User: The target is chalcone synthase from Actinomycetes: MVEQYLGNDVTTFLASHGLSTTDVGAWVTHPGGPKIINAITETLDLSPQALELTWRSLGEIGNLSSASVLHVLRDTIAKPPPSGSPGLMIAMGPGFCSELVLLRWH

The starting design is an 88-residue minibinder: HNYTDEELYEAGEARYEELKRRHPDYEVLRLLVLVRDKNGERPLPYPLFFVIPKSASEEDKRKAKEAVEEVQEELRKNGNIEFIHVSR

A model of the two together, with the target as the first chain:
């Protein structure tokens, strides 16, 4: 279960850059499992499509710890959001409790 | 901005070795990015580290390494993605 602390951390991090979750054009989110992905979706009020690449990675290779998010990043780079879009990477794993990386496509 | 091979190596070696020591059951993968410090305005090299269990299949480990290499090459070739800020 994703704790409310992740949702608050994401919202606070984005707000420090003048952004809300609705501004984010690409979510590069750790494919930790169905419960975690659903909790992130619900907590951040994301569209069903926002984590499509995360779900795809989970279905194809499962959860290989934080390295799995690299597959999501690679797939996002290959099919990028519109120019100017911010993106957010959420990495999770034993070497990372949670690490948020703000991205921007140009 | 293009990194030299030496800069990439130096940016992450000490941290990489620390992670290997602290997490011996994981293989540590490294991706070097340029992150613009919110207060500094200048992009700096920043290693992002990712782990995969040593118990993962050899195919899964190979695919993860290939994904890192592909992403690293795309970032080196293209300025289409900017890394703005890393939390912590």
């Amino acid at each position: 279960m994703v704790e409310q602390y992740l949702g608050n951390d994401v919202t606070t991090f984005l707000a420090s850059h003048g952004l809300s979750t609705t501004d984010v054009g690409a979510w590069v989110t750790h494919p930790g499992g169905p419960k975690i992905i659903n909790a992130i979706t619900e907590t951040l009020d994301l569209s069903p499509q926002a984590l499509e690449l995360t779900w795809r990675s989970l279905g194809e290779i499962g959860n290989l710890s934080s390295a799995s998010v690299l597959h999501v990043l690679r797939d996002t780079i290959a099919k990028p959001p519109p120019s100017g879009s911010p993106g957010l990477m959420i990495a999770m794993g034993p070497g990372f409790c949670s690490e948020l990386v703000l991205l921007r496509w140009h | 901005h293009n990194y030299t091979d030496e800069e990439l190596y130096e940016a992450g070696e000490a941290r990489y070795e620390e992670l290997k020591r602290r997490h011996p059951d994981y293989e540590v993968l490294r991706l070097l990015v340029l992150v613009r410090d919110k207060n500094g305005e200048r992009p700096l090299p920043y290693p992002l580290f990712f782990v995969i269990p040593k118990s993962a299949s050899e195919e899964d480990k190979r695919k993860a390494k290939e994904a890192v290499e592909e992403v690293q090459e795309e970032l080196r070739k293209n300025g289409n993605i900017e890394f703005i800020h890393v939390s912590r």

How does it sit on the target?

Advisor: All structures and outcomes here are computed predictions, not experimental measurements. The binder's third strand and the adjoining loops, from N80 to S87, pair through backbone hydrogen bonds with the target stretch from L100 to H106. On its second strand, V51 bonds to the backbone of target S66 and A67, while F50 rests against target S66, A67, V69 and L70. Its second helix lies along target L64, L70, L73, R74 and I77, and binder H23 and Y26 meet the target loop at P94.

I call the best design so far the template, and compare each candidate with it.

User: How does V86W stack up against the template on binding?

Advisor: It is predicted to fall behind, so V86 stays. On the third strand, both valine and tryptophan touch target E99 and V101. However, binder H85 and S87 lose hydrogen bonds to target H17 and L100, and binder V51 loses its backbone pairing with target S66. The bulky ring may disturb the fit without reaching new partners.

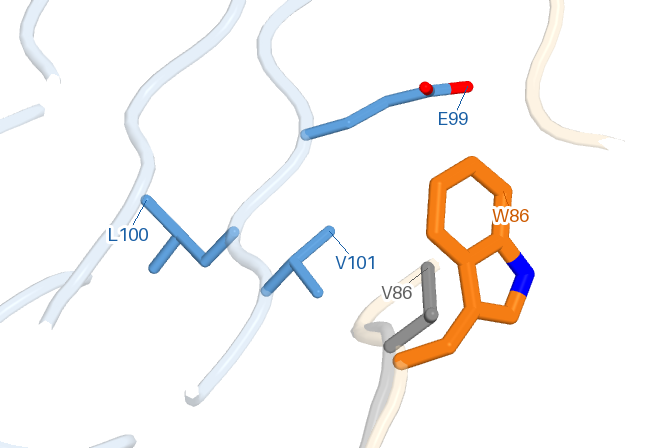
V86W beside target E99, L100 and V101, with the old side chain gray, the new one orange and target residues blue. Each close-up shows one of several predicted models, with close polar atoms joined by dashes; the text goes by what most predictions agree on, which may be fewer bonds.

User: Which direction does binding move with I81L?

Advisor: Upward, in the prediction, and this becomes the template. Leucine keeps this third-strand position's contacts with target I77 and W105 and adds L103, although binder H85 loses its hydrogen bond to target H17. Branching farther from the backbone may help it fit this hydrophobic patch in this design.

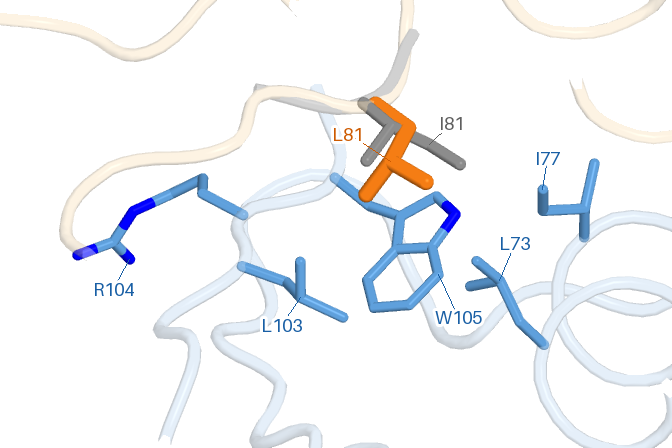
I81L among target L73, I77, L103, R104 and W105.

User: Is V51F a favorable edit for binding?

Advisor: No, it is predicted to be unfavorable, so V51 stays. Phenylalanine keeps valine's backbone bonds to target S66 and A67 and its contact with P94. Elsewhere, binder V71 loses target I77, while binder H85 regains its bond to target H17. These shifts don't clearly explain the decline.

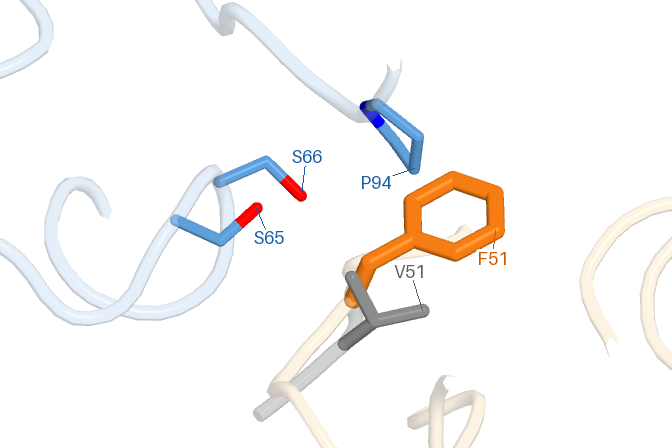
V51F near target S65, S66 and P94.

User: Would you keep or drop V51F combined with V68N?

Advisor: Either way; predicted binding hardly shifts, and the template stands. F51 loses backbone pairing with target S66. On the second helix, N68 touches target L70 as valine does, and binder A67 joins it. The bond from binder H85 to target H17 also returns. V68N may offset the cost of V51F, but its effect alone is unknown.

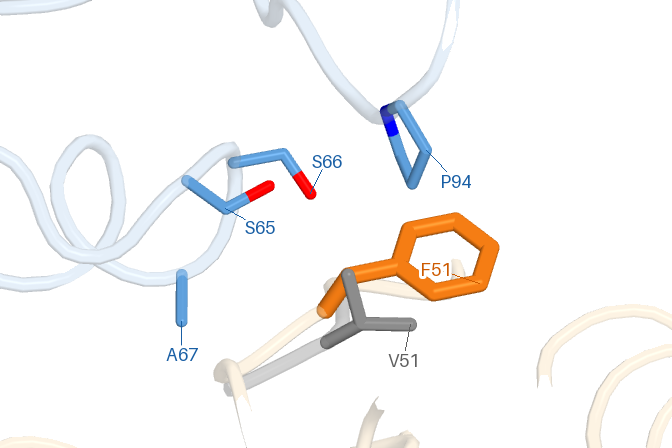
V51F with target S65, S66, A67 and P94.

User: What's L31V likely to do to binding?

Advisor: Likely nothing, by the prediction, so L31 remains. This first-strand leucine only grazes target L70 and L73, and the shorter valine grazes just L70. Binder P53 gains contact with target S65, and binder D60 and K63 with target I61, without evident benefit.

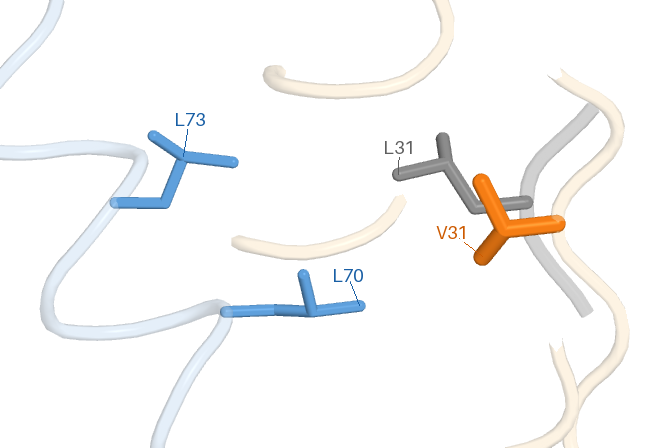
L31V near target L70 and L73.

User: How does V51F with N80S compare with the template?

Advisor: It comes out behind in predicted binding and is set aside. In the loop before the third strand, serine preserves asparagine's backbone bond to target H106, while F51 loses backbone pairing with target S66. Since V51F is unfavorable alone, the loss can't be pinned on N80S.

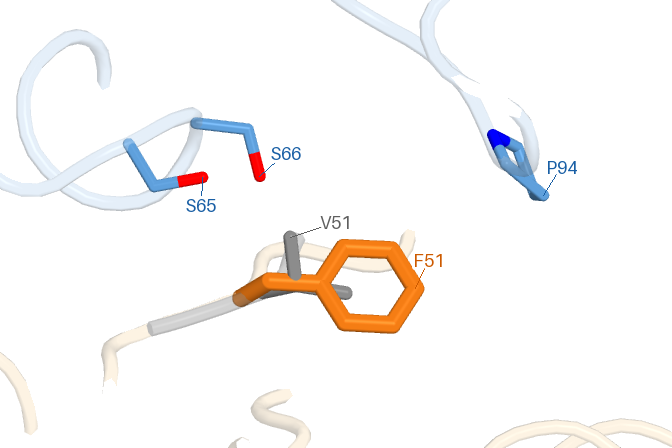
V51F alongside target S65, S66 and P94.

User: Which way does binding move with L31A?

Advisor: Sharply downward, as modelled, so L31 stays. Alanine gives up leucine's light contact with target L70 and L73 and makes no lasting contact of its own. That seems too little to explain so large a drop. Since valine is tolerated, hydrophobic bulk here may support the binder's own fold behind the interface.

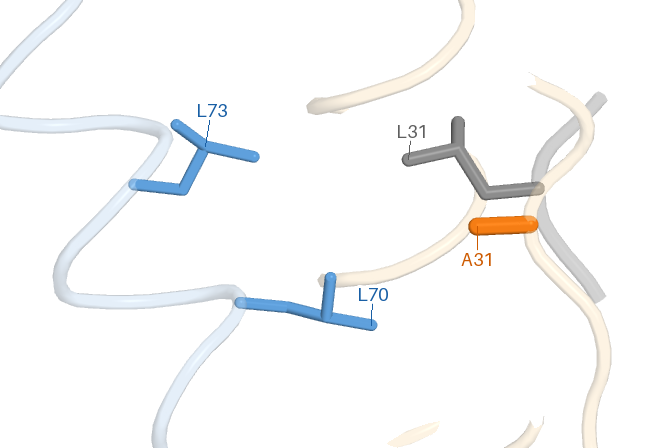
L31A near target L70 and L73.

User: Are H23Y and D60K together favorable for binding?

Advisor: Yes, they are predicted to be favorable, and both join I81L in the template. In a binder loop, Y23 touches target P94 as histidine does. On the second helix, K60 keeps aspartate's contact with target L64 and adds I61. Binder P53, K63 and A67 also gain target S65, I61 and H71, respectively. Lysine's longer chain may suit the nonpolar surface, and its charge the nearby target E60, but neither edit can be credited alone.

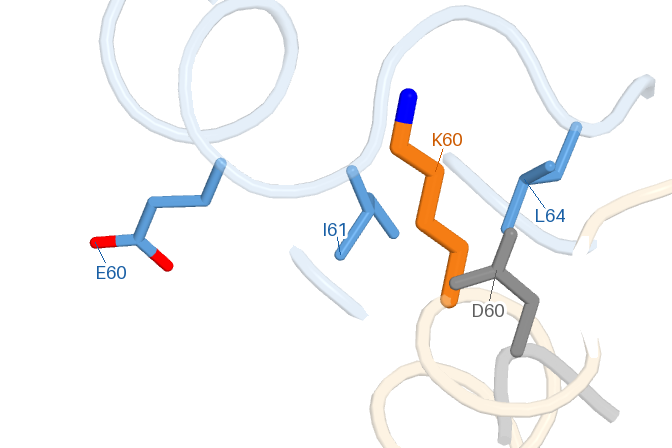
D60K beside target E60, I61 and L64.

User: On this template, would you keep V51F or drop it?

Advisor: Drop it; predicted binding suffers. The backbone bonds to target S66 and A67 and the contact with P94 persist, so the contacts offer no explanation. Valine's compact shape may simply suit this paired strand better.

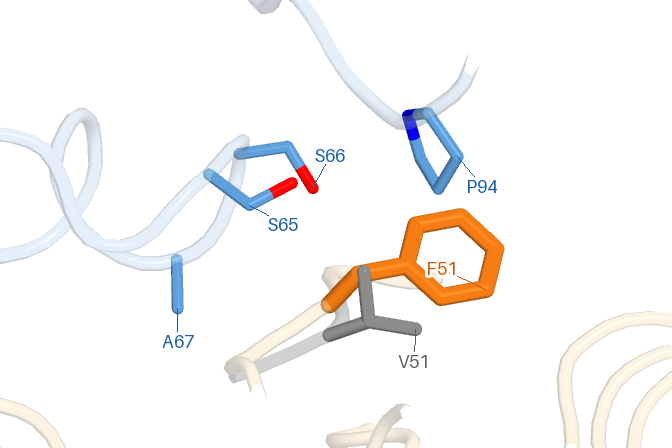
V51F next to target S65, S66, A67 and P94.

User: What are K63V and V71Q likely to do to binding?

Advisor: They are expected to diminish it, so neither is kept. Both sit on the second helix. V63 trades target I61 for L64, while Q71 holds target L73 but loses R74 and I77. Contacts around target P94 rearrange, binder F50 loses target V69, and binder V51 loses backbone pairing with target S66. Polar glutamine may suit this largely hydrophobic face poorly, though either edit could be responsible.

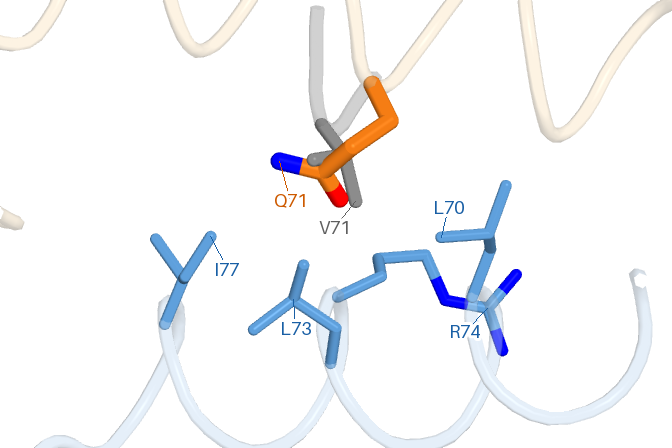
V71Q facing target L70, L73, R74 and I77.

User: How does Y26F with K60F stack up against the template?

Advisor: Far behind in predicted binding, so the template stands. On the first strand, F26 lacks tyrosine's hydroxyl and moves from target P94 to F96. F60 keeps target L64 but loses I61. Binder I52 and P53 also lose target L64, and binder V51 swaps backbone pairing with target S66 for a bond to S65. A rigid ring at binder position 60 may crowd this area, but the edits' effects can't be separated.

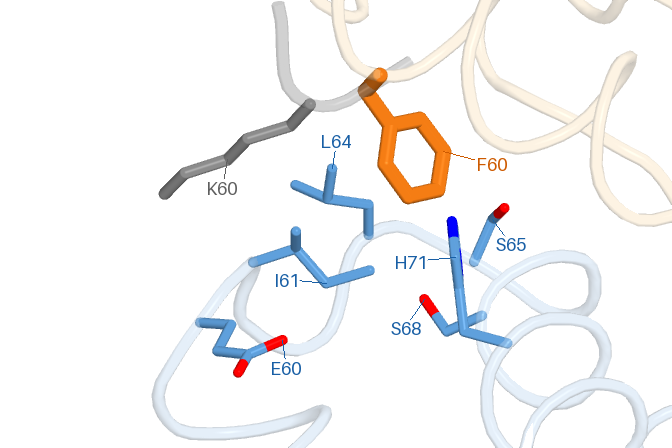
K60F with target E60, I61, L64, S65, S68 and H71.

User: Where does binding go with F50V and F83M?

Advisor: Steeply downward in the prediction, so both phenylalanines stay. V50 retains target A67 and L70 but loses S66, V69 and M89. On the third strand, M83 retains target V101 but loses L103. Binder V51 also loses backbone pairing with target S66 and A67, and new contacts elsewhere don't compensate. The rings probably fill hydrophobic space that their replacements leave open, though the share of each is unknown.

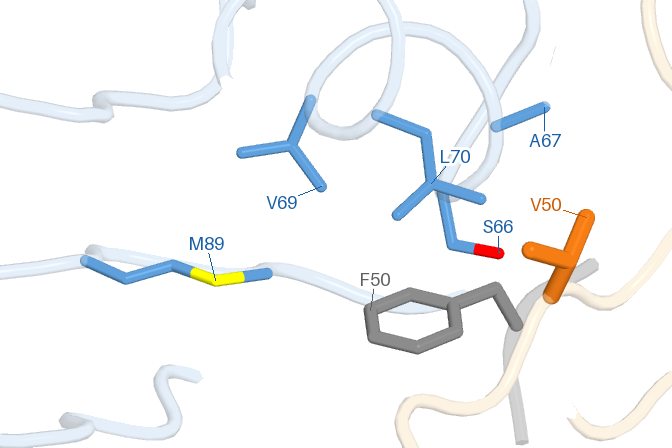
F50V among target S66, A67, V69, L70 and M89.

User: Is I52L favorable for binding?

Advisor: It is predicted to be neutral, so I52 remains. On the second strand, leucine keeps contact with target L64 and adds target A67, while binder P53 loses target S65. Either of these similarly sized hydrophobic residues seems adequate.

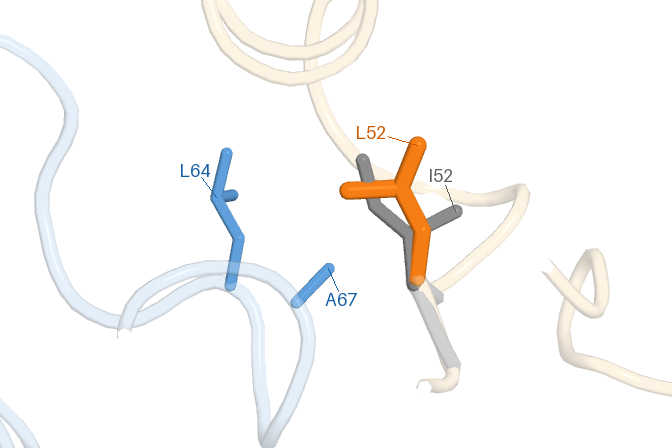
I52L beside target L64 and A67.

User: Would you keep or drop the reversal L81I?

Advisor: Either way; computed binding stays about level, and the template retains L81. Isoleucine now touches target I77, L103 and W105, just as leucine does. Leucine's earlier advantage therefore seems to depend on context, and reaching target L103 may matter more than which residue does it.

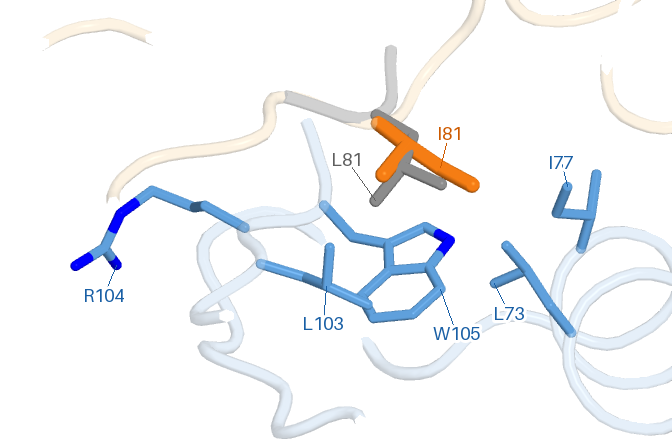
L81I among target L73, I77, L103, R104 and W105.

User: What's E74F likely to do to binding?

Advisor: Likely nothing, as modelled, so E74 stays. On the second helix, both glutamate and phenylalanine lean against target I77, and the ring finds no new partner. Binder Y26 gains target S65, while binder V86 loses target E99. Extra hydrophobicity here appears to offer little.

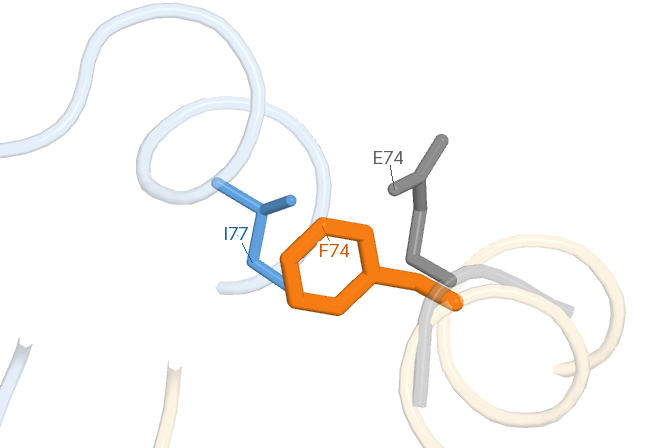
E74F beside target I77.

User: How does A64Y with N80A compare with the template?

Advisor: It is predicted to bind far less well, and neither edit is kept. On the second helix, A64 only brushes target I61 and L64. Tyrosine presses against both, reaches target A67, S68 and H71, and hydrogen bonds to S68. Yet binder K60 and K63 lose target I61, and binder V51 trades backbone pairing with target S66 for a bond to S65. A80 preserves the backbone bond to target H106. Tyrosine may wedge the surfaces out of alignment, although N80A could contribute.

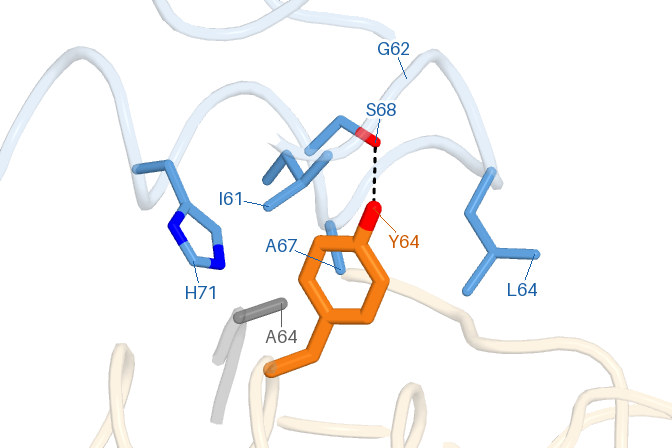
A64Y with target I61, G62, L64, A67, S68 and H71.

User: Which design is best overall?

Advisor: The one carrying H23Y, D60K and I81L. It is predicted to bind better than the starting design, and its interface is modelled with confidence.

Its sequence is: HNYTDEELYEAGEARYEELKRRYPDYEVLRLLVLVRDKNGERPLPYPLFFVIPKSASEEKKRKAKEAVEEVQEELRKNGNLEFIHVSR

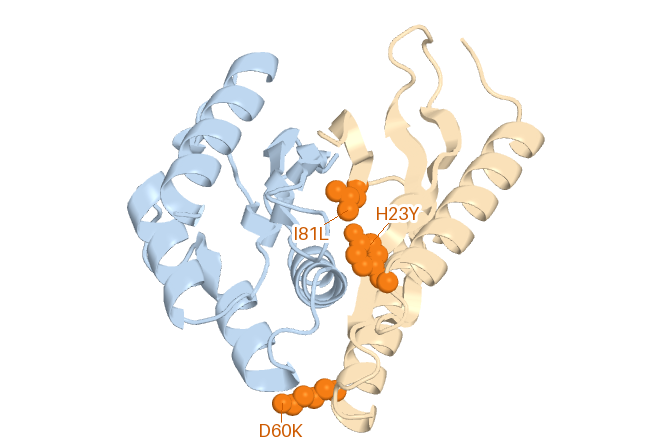
The whole final complex, with the target pale blue, the binder pale orange and the side chains changed by H23Y, D60K and I81L as orange spheres.

User: What does this target want from a binder?

Advisor: The predictions favor backbone pairing supported by well-fitted hydrophobic side chains. Binder V51 pairs with target S66 and A67, and the binder's third strand runs along target L100 to H106. Around them, the favored binder residues are compact valines at 51 and 86, phenylalanines at 50 and 83, and leucine or isoleucine at 52 and 81, with 81 reaching target L103. Binder position 31 needs the bulk of leucine or valine, while 74 tolerates glutamate or phenylalanine.

On the evidence of paired edits, the predictions also favor binder Y23 with K60, and keeping Y26, K63, A64 and V71. They disfavor alanine at 31, large rings at 51 or 86, and replacing both phenylalanines at 50 and 83. Rings at 60 and 64 are suspect too, since added bulk seems of little use when it unsettles the backbone pairing.